The target is dephospho-CoA kinase from Opitutae, the enzyme that catalyses the last step of coenzyme A synthesis. The site is formed mostly by helices and loops, and it mixes charged side chains with hydrophobic patches.

Target sequence: MSRQKKIFQGLLESDSLAMITSMCPFPGKSVVGLTGGIACGKSAALEIFLKNGWEAISTDQLAAEILATDQTVREQLLGRWKNEVFDERGIVDKRRIAEIVFTEARERSWLEGVLHPLIREAWREKIKSTDQSLFVVEIPLLFENDLQSHFVRTISLFASRELQHQRLLERGLSDHQANARIDSQMAPERKAELADVVLLGSGSLEFLERQVLLFLNAFSEKQPQP

The binder is a 120-residue nanobody, starting as: QVQLVESGGGLVQAGGSLRLSCAASGSISSLLSVGWYRQAPGKQREVVATSNSDGTTNYADSVKGRFTISRDNDKNTVDLQMNNLKPEDTADYYCRATKEKFPSLFKDYWGQGTQVTVSS

In silico complex, binder last:
Amino acid sequence: MSRQKKIFQGLLESDSLAMITSMCPFPGKSVVGLTGGIACGKSAALEIFLKNGWEAISTDQLAAEILATDQTVREQLLGRWKNEVFDERGIVDKRRIAEIVFTEARERSWLEGVLHPLIREAWREKIKSTDQSLFVVEIPLLFENDLQSHFVRTISLFASRELQHQRLLERGLSDHQANARIDSQMAPERKAELADVVLLGSGSLEFLERQVLLFLNAFSEKQPQP
Amino acid sequence: QVQLVESGGGLVQAGGSLRLSCAASGSISSLLSVGWYRQAPGKQREVVATSNSDGTTNYADSVKGRFTISRDNDKNTVDLQMNNLKPEDTADYYCRATKEKFPSLFKDYWGQGTQVTVSS
């Protein structure tokens, strides 16, 4: 489903009031969705946006925070997996959860069902509750979960599978672990086909920064004119 | 939060040896990986060697057989022994640590670097 989108804040020129109200989930704000395959450069891009005055929200960071602190989620973990995913002090053992969800697709789907509504509520509320008007939201599974309609633009970071694999090995994952993580997501090529903008995460940090700056310049020039 | 401080860089003649040391402000045994990267002037930063939590090590092809990475979990240090140095090894050397926060959320920490110059 492809509706256009446009960033928002059109005034005066147009008589498309119904279309504007139906297509603007965050009135007065520009919210960009950022995705890409694992190890394709999403965190670096997020930092560059932050340096340029955007508020940056990482949904993986929200997930980690929810797993560590949310009592309702804790009760659901205990009901599903008993003490298997808690250490001797009763604290959630994130490594043990990772072992379960990366080897058992049914368990991964269950945990996603628990977390995704909470994550979505958290980042949407953060956007609504602050005075900032420029947001970038990092969502690794943006297209897998059909979230594109929340954003005025979507960006996908791209890197080859070989580079993803190399970067994950450099981070200390085994060959098996790296392949399992890569295969758990939509291929970067498919994300690139679906996104409004593709940034190459295969070059230097300076090259990525230049690409983000080009996006920001084009983004501000394409804002609706009064 | 992990702070990393490198030491041991300097000037050395080709064929010589240096030992770089990286001191961490916290336990390195809980990290997914610790390792060394380098960046020559005008070039991209590249991996030199990594020491992973599962006990494995990895080396760039250009340094295999000449460099050895080792860790000391009691002292929270990661060392790089560099033997048979070549002018091509001239670079700023950086210590890197990686922590996985789950599910695939990685946090990388970098030191400030130590310069190695290999003269011919």
């Amino acid at each position: 489903m492809s509706r256009q989108k446009k960033i928002f804040q059109g005034l005066l020129e147009s008589d498309s009031l119904a279309m504007i109200t139906s297509m603007c989930p965050f009135p007065g704000k520009s919210v960009v969705g950022l995705t890409g395959g694992i190890a394709c450069g999403k965190s670096a891009a997020l930092e560059i946006f932050l340096k340029n005055g955007w508020e940056a929200i990482s949904t993986d960071q929200l997930a980690a925070e929810i797993l560590a602190t949310d009592q309702t989620v804790r009760e659901q973990l205990l009901g599903r997996w008993k003490n298997e995913v808690f250490d001797e002090r009763g604290i959630v053992d994130k490594r043990r959860i990772a072992e379960i969800v990366f080897t058992e697709a049914r368990e991964r789907s269950w945990l996603e069902g628990v977390l995704h509504p909470l994550i979505r509520e958290a980042w949407r509320e953060k956007i609504k509750s602050t005075d900032q008007s420029l947001f970038v939201v990092e969502i690794p599974l943006l297209f897998e979960n059909d979230l594109q309609s929340h954003f005025v633009r979507t960006i996908s970071l791209f890197a080859s599978r070989e580079l993803q694999h190399q970067r994950l090995l450099e981070r200390g994952l085994s060959d098996h672990q790296a392949n399992a993580r890569i295969d758990s997501q939509m291929a970067p090529e498919r994300k690139a086909e679906l996104a409004d903008v593709v940034l190459l995460g295969s070059g230097s940090l300076e090259f990525l920064e230049r690409q983000v700056l080009l996006f920001l310049n084009a983004f501000s020039e394409k804002q609706p004119q009064p | 939060q992990v702070q990393l401080v490198e030491s041991g860089g300097g000037l050395v003649q080709a064929g010589g040896s240096l030992r770089l040391s990286c001191a961490a402000s916290g336990s390195i045994s809980s990290l997914l990986s610790v390792g060394w990267y380098r960046q020559a002037p005008g070039k991209q930063r590249e991996v030199v060697a990594t020491s992973n939590s599962d006990g494995t090590t990895n080396y760039a092809d250009s340094v295999k057989g000449r460099f050895t990475i080792s860790r000391d979990n009691d002292k929270n240090t990661v060392d790089l022994q560099m033997n048979n140095l070549k002018p091509e090894d001239t670079a700023d050397y950086y210590c890197r640590a990686t922590k996985e926060k789950f599910p695939s959320l990685f946090k990388d920490y970098w030191g400030q670097g130590t310069q190695v110059t290999v003269s011919s």

Numbering runs sequentially along each chain and follows no antibody scheme. Every structure and effect described here comes from computer prediction, with nothing measured.

At the start, the binder's CDR1, CDR2 and framework meet the target stretch from E170 to L173. Its CDR3 forms salt bridges with target R171 and R181 and reaches across to the helices carrying D60 and K94.

## Round 1: S33G and D108G

Problem: Should I expect S33G with D108G to boost binding?

Solution: No, expect a steep decline. Binder S33 in CDR1 rests against target R171, and D108 in CDR3 forms a salt bridge with the same arginine. Glycines remove both side chains, and the variant cannot be placed reliably. Lost support around R171 is a plausible cause, though neither edit is tested alone. Both are dropped.

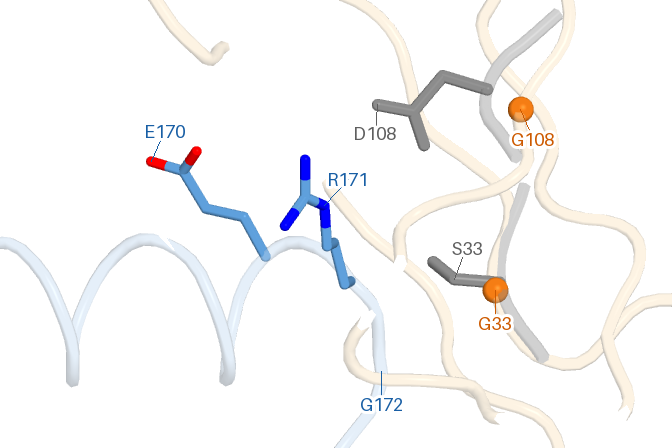
S33G and D108G laid onto the earlier pose near target E170, R171 and G172, with old side chains gray, new ones orange and target residues blue. These views use one predicted model apiece and draw its polar contacts as dashes; the text counts only contacts that most of the models share.

## Round 2: E100V

Problem: Is there any binding benefit from E100V?

Solution: None, it is a major predicted liability and is discarded. Binder E100 in CDR3 pairs its negative charge with target R181. Valine cannot make that salt bridge, which may be why no dependable binding arrangement emerges.

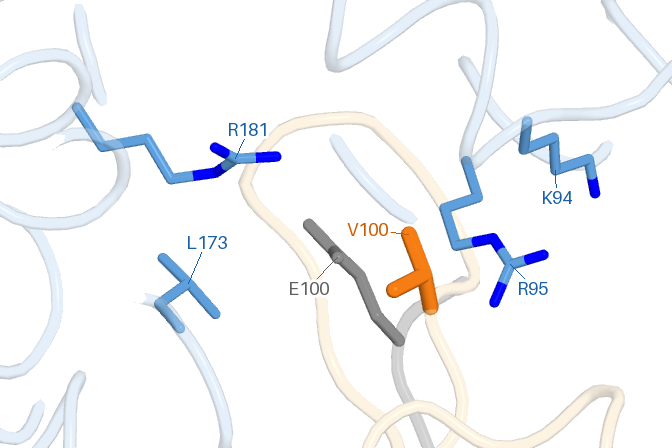
E100V beside target K94, R95, L173 and R181.

## Round 3: S104Y and F106L

Problem: How would you describe the impact of S104Y with F106L on binding?

Solution: Positive, the prediction says. In CDR3, binder S104 touches target I38 and hydrogen bonds to R181. Tyrosine instead lies against target F102, P140, L141 and Q185, while its backbone bonds to D60. Binder F106 contacts target I38, L168 and R171, whereas leucine meets R171 and L173 and adds a backbone hydrogen bond to R171.

The tyrosine ring may fill a largely hydrophobic patch beyond serine's reach, but the credit belongs to the pair. Both edits enter the best design so far.

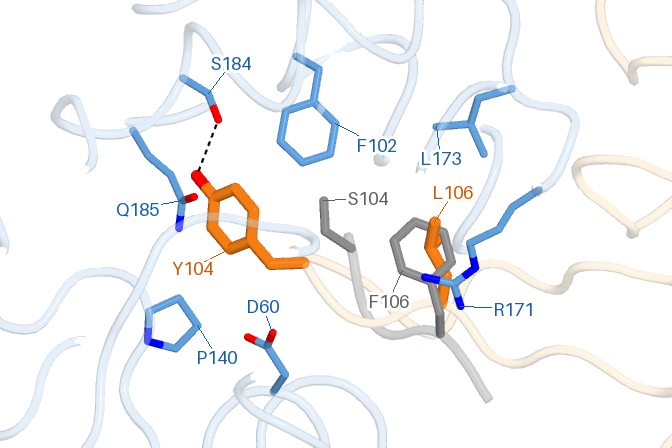
S104Y and F106L among target D60, F102, P140, R171, L173 and Q185.

## Round 4: L106N and D108E

Problem: Should I expect L106N with D108E to strengthen binding?

Solution: No, a sharp decline is predicted, so neither stays. Binder L106 and D108 both hold target R171, and the variant has no trustworthy placement. Asparagine puts a polar group where leucine meets target L173, and glutamate keeps the charge but lengthens the salt bridge partner. Either could upset the fit.

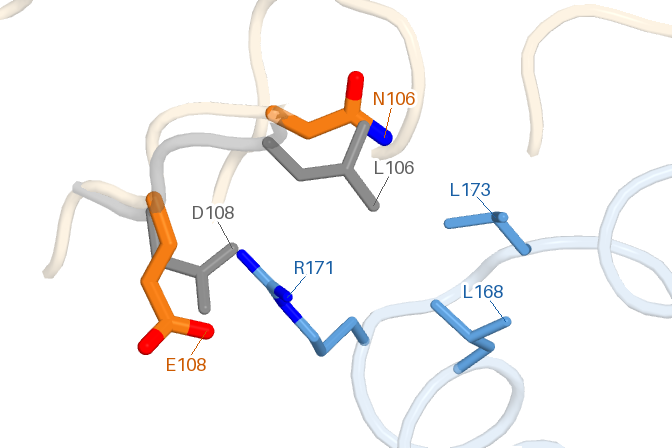
L106N and D108E overlaid on the earlier pose, with target L168, R171 and L173.

## Round 5: L32E

Problem: Does L32E bring any binding benefit?

Solution: None, it is a predicted liability. Binder L32 in CDR1 sits against target L173, while glutamate only grazes target R95, Q177 and R181. The edit seems to surrender a hydrophobic contact without earning a salt bridge from either arginine. Leucine stays.

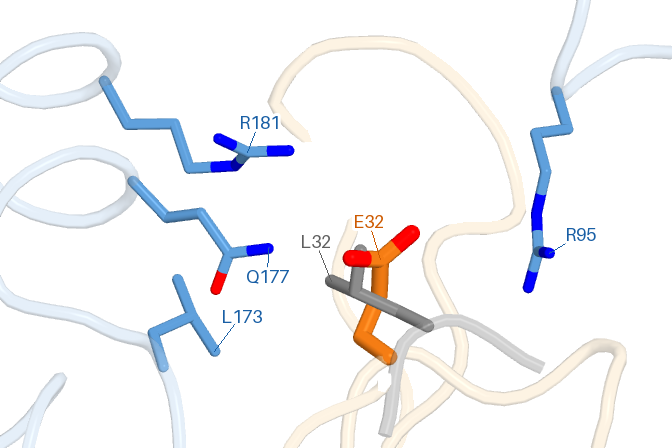
L32E near target R95, L173, Q177 and R181.

## Round 6: N52D

Problem: What is the impact of N52D on binding?

Solution: Negative, as modelled, and the edit is dropped. Binder N52 in CDR2 hydrogen bonds to target Q177 and the backbone of G172. Aspartate bonds to target S174 instead and still touches Q177. Although binder S53 gains a bond to Q177, binder D54 now lies near target E99. That like-charge approach, or the lost G172 bond, may outweigh the gains.

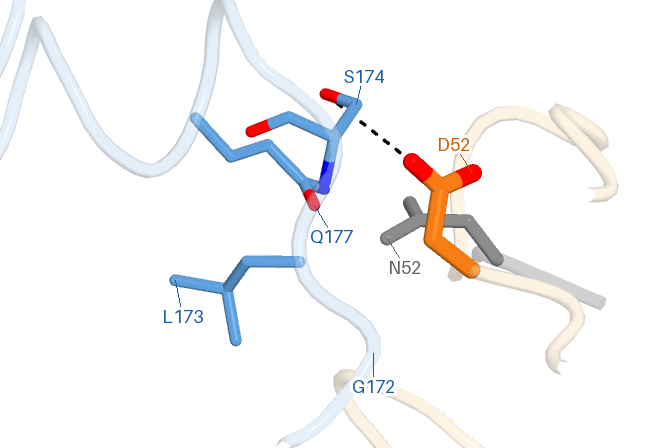
N52D with target G172, L173, S174 and Q177.

## Round 7: S33D and R96L

Problem: Should I expect a boost in binding from S33D with R96L?

Solution: No, expect a large decline. Binder S33 hydrogen bonds to the backbone of target G172, and R96 in CDR3 to that of target E170, while also touching R171. Neither new side chain normally donates a hydrogen bond, which may explain why the variant finds no convincing position. Both edits are set aside.

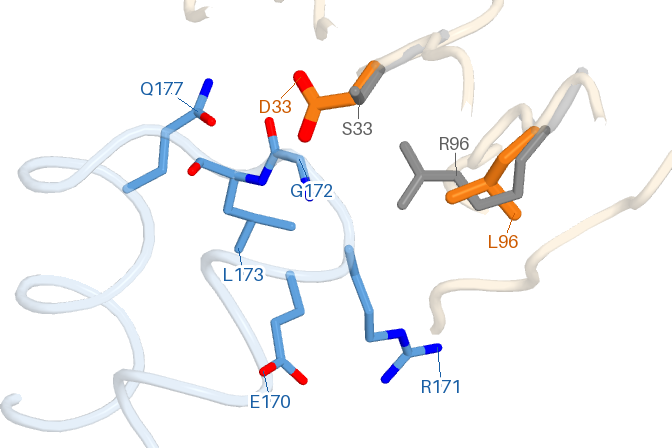
S33D and R96L on the earlier pose, beside target E170, R171 and G172.

## Round 8: L106I

Problem: Any binding benefit from L106I?

Solution: None, it is a severe predicted liability. Binder L106 nestles against target R171 and L173, but with isoleucine the complex cannot be modelled with confidence. The two residues match in size and are both hydrophobic, so shape is the likely issue: branching next to the backbone could disturb the backbone hydrogen bond to R171. Leucine is retained.

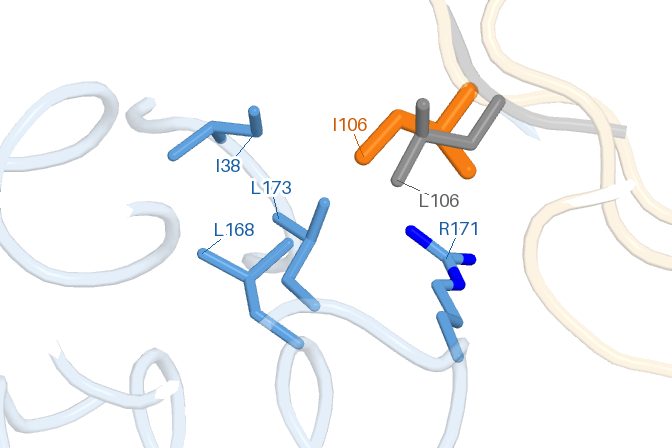
L106I among target I38, L168, R171 and L173.

## Round 9: L32N

Problem: How would you describe the effect of L32N on binding?

Solution: Strongly negative in the prediction, so it is discarded. Binder L32's contact with target L173 gives way to faint brushes with R171, G172 and L173. Binder S33 and T50 also lose their packing against G172, and binder Y37 its bond to the target E170 backbone. A polar residue here appears to unsettle the surrounding interface.

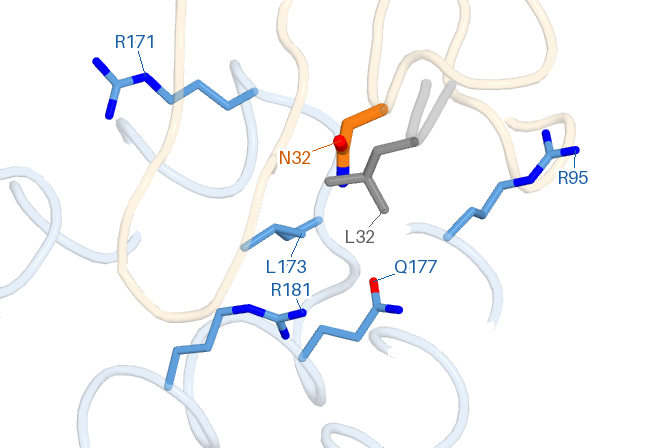
L32N near target R95, R171, L173, Q177 and R181.

## Round 10: S53Q and L106K

Problem: Should I expect S53Q with L106K to improve binding?

Solution: No, a steep fall is expected, and both are dropped. Binder S53 in CDR2 touches target R95, and L106 touches target R171 and L173. The variant's placement is too uncertain to give contacts. Lysine's positive charge beside R171 is a reasonable suspect, although the longer glutamine may contribute.

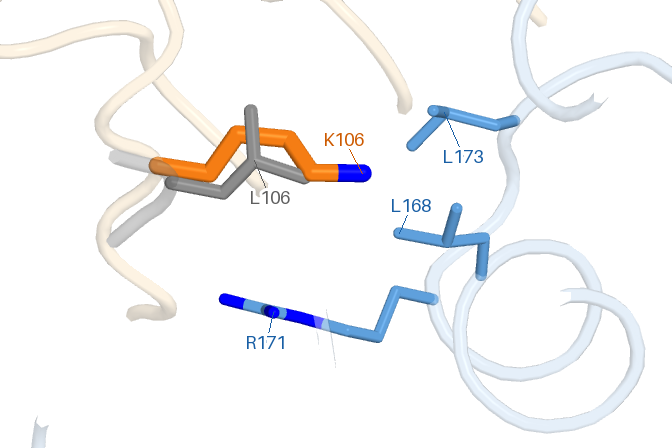
L106K superimposed on the earlier pose, with target L168, R171 and L173.

## Round 11: T98I and P103G

Problem: Is any binding benefit gained from T98I with P103G?

Solution: None, the pair is a serious predicted liability and is left behind. In CDR3, binder T98 hydrogen bonds to the backbone of target R171, and P103 leans on target D60. Isoleucine lacks the hydroxyl, and glycine frees a backbone that proline restrains. Either change might explain the lack of a reliable modelled complex.

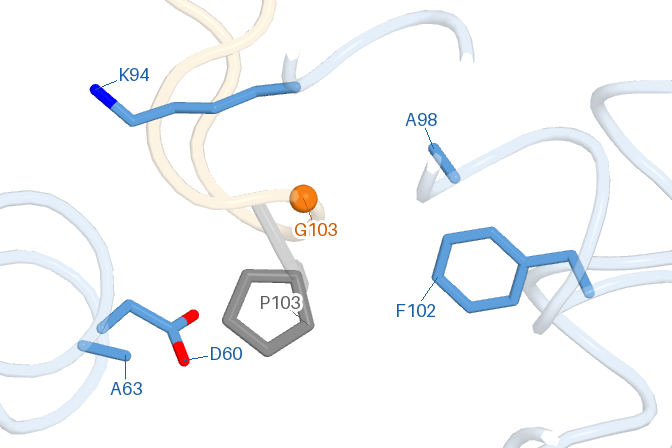
P103G laid onto the earlier pose near target D60, A63, K94, A98 and F102.

## Round 12: L32V and E100Y

Problem: What impact do L32V and E100Y together have on binding?

Solution: A negative one, as computed. Binder V32 keeps the contact with target L173. Binder Y100 still touches target R95 and A98 and adds K94, but it merely rests against R181, where glutamate forms a salt bridge. The missing charge is the likelier cause, though the edits are not separated. Neither is kept.

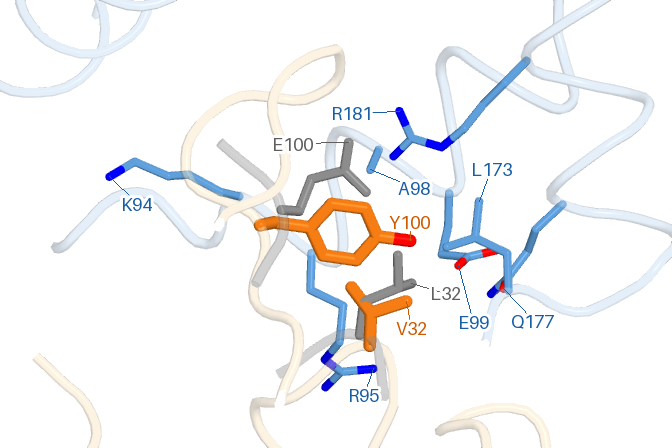
L32V and E100Y with target K94, R95, A98, L173 and R181.

## Round 13: L105S

Problem: Should I expect L105S to boost binding?

Solution: Yes, a boost is predicted. Binder L105 in CDR3 touches target D60 and bonds to it through the backbone. Serine preserves both interactions and adds a side-chain hydrogen bond, and a small hydroxyl probably suits this carboxylate better than a hydrocarbon does. Binder E100 also gains contact with target K94, and binder K101 with target Q61. L105S joins the best design so far.

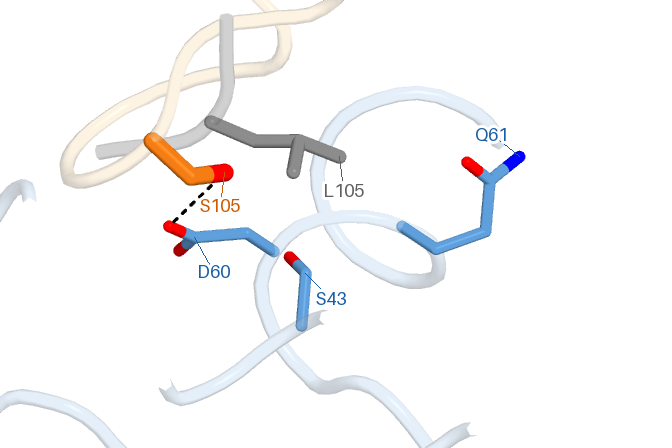
L105S beside target S43, D60 and Q61.

## Round 14: L32F

Problem: Does binding benefit at all from L32F?

Solution: No, it is a large predicted liability. Phenylalanine keeps binder L32's contact with target L173 and reaches R181 too. However, binder T98 loses its bond to the target R171 backbone, and binder E100 its contact with target R95. The ring may be bulky enough to displace its neighbours, and leucine stays.

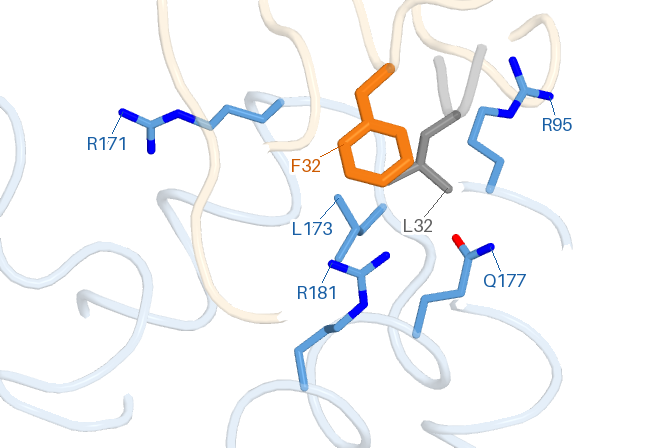
L32F among target R95, R171, L173, Q177 and R181.

## Round 15: L31F and F102G

Problem: How would you describe the impact of L31F with F102G on binding?

Solution: Positive, according to the prediction. Binder position 31 in CDR1 only skims target R95, before and after. Binder F102 contacts target L67, K94, I97, A98, V101 and L111, and glycine trades all of that for a backbone hydrogen bond to D60. Binder P103 now meets target A63, while binder Y104 leaves target F102 and Q185 and gains E112.

Glycine may let CDR3 settle more comfortably, but the contacts do not fully explain the gain, and neither edit is isolated. Both enter the best design so far.

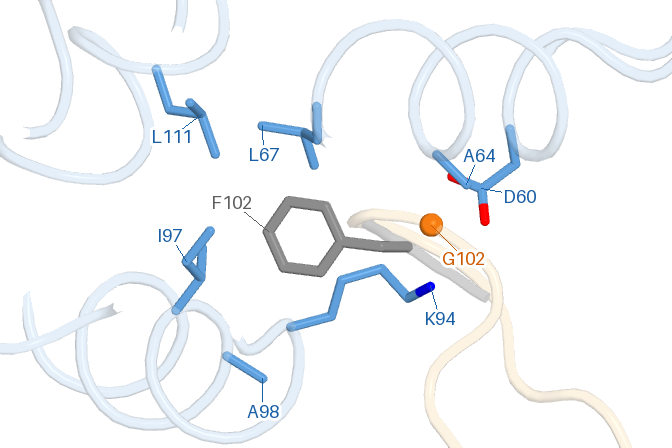
F102G with target D60, L67, K94, I97, A98 and L111.

## Round 16: L32V and N52A

Problem: Should I expect stronger binding from L32V with N52A?

Solution: No, expect essentially no change. Binder V32 still touches target L173. Binder A52 gives up the hydrogen bonds to target G172 and Q177 and rests on S174. New bonds from binder S53 to Q177 and from binder D54 to S174 may compensate. The best design so far is unchanged.

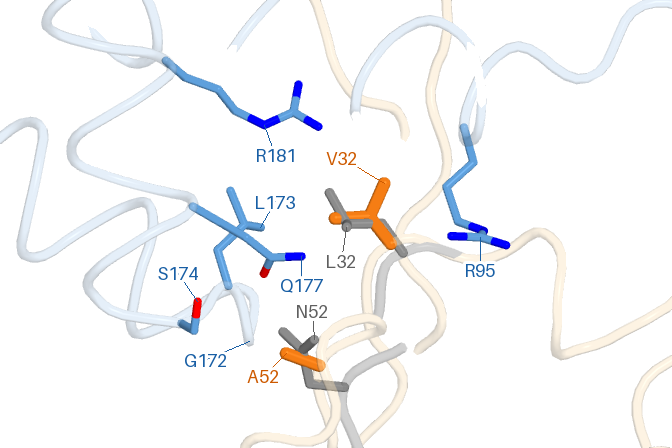
L32V and N52A near target G172, L173, S174 and Q177.

## Round 17: L32V and E100V

Problem: Any binding benefit from L32V with E100V?

Solution: None, the pair is a predicted liability and is dropped. Binder V32 holds target L173 and adds R95. Binder V100 keeps target K94 and R95 but loses A98 and the R181 salt bridge. Since E100V alone also fares poorly in round 2, the lost charge pair is the probable cause.

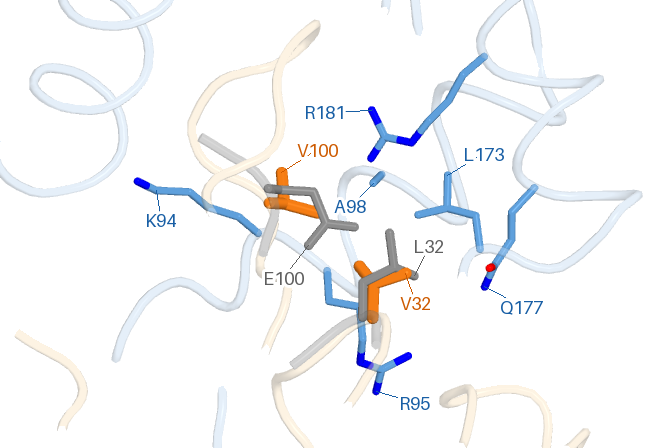
L32V and E100V beside target K94, R95, A98, L173 and R181.

## What this target wants

The best design overall carries L31F, F102G, S104Y, L105S and F106L. It is predicted to bind far better than the start, and its interface is modelled with confidence.

Final sequence: QVQLVESGGGLVQAGGSLRLSCAASGSISSFLSVGWYRQAPGKQREVVATSNSDGTTNYADSVKGRFTISRDNDKNTVDLQMNNLKPEDTADYYCRATKEKGPYSLKDYWGQGTQVTVSS

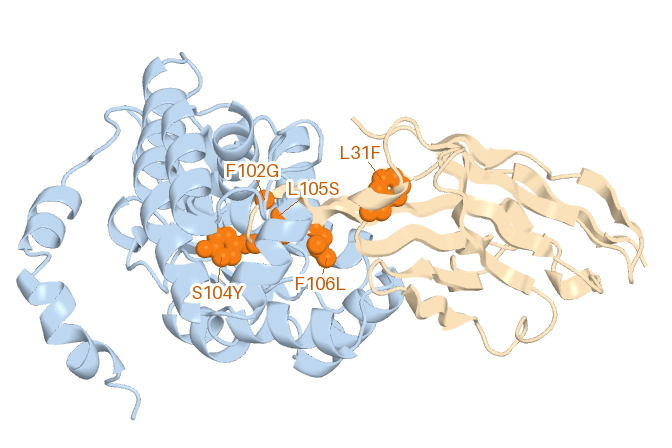
The whole final complex, with the target pale blue, the binder pale orange and side chains that differ from the start as orange spheres.

The predictions favor a CDR3 that surrounds target D60 with hydrogen bonds, from the backbones of binder G102, Y104 and S105 and from the serine hydroxyl. They also favor tyrosine at 104, lying against target P140 and L141 and bonding to E112, and leucine at 106, against target I38, R171 and L173. Of the retained edits, only L105S is tested alone; the others are supported as pairs.

The favored designs meet the target's arginines with acids, binder E100 for R181 and binder D108 for R171. They keep hydrogen-bonding side chains at binder S33 and Y37 along the target backbone from E170 to G172, and a medium-sized aliphatic residue at binder position 32 against target L173. Binder position 52 tolerates alanine alongside L32V, but fares worse with aspartate.

The predictions argue against removing the charge at binder position 100, placing polar or aromatic residues at 32, or replacing L106, even with isoleucine. They appear to reward well-matched shape and polar partners more than added hydrophobic bulk.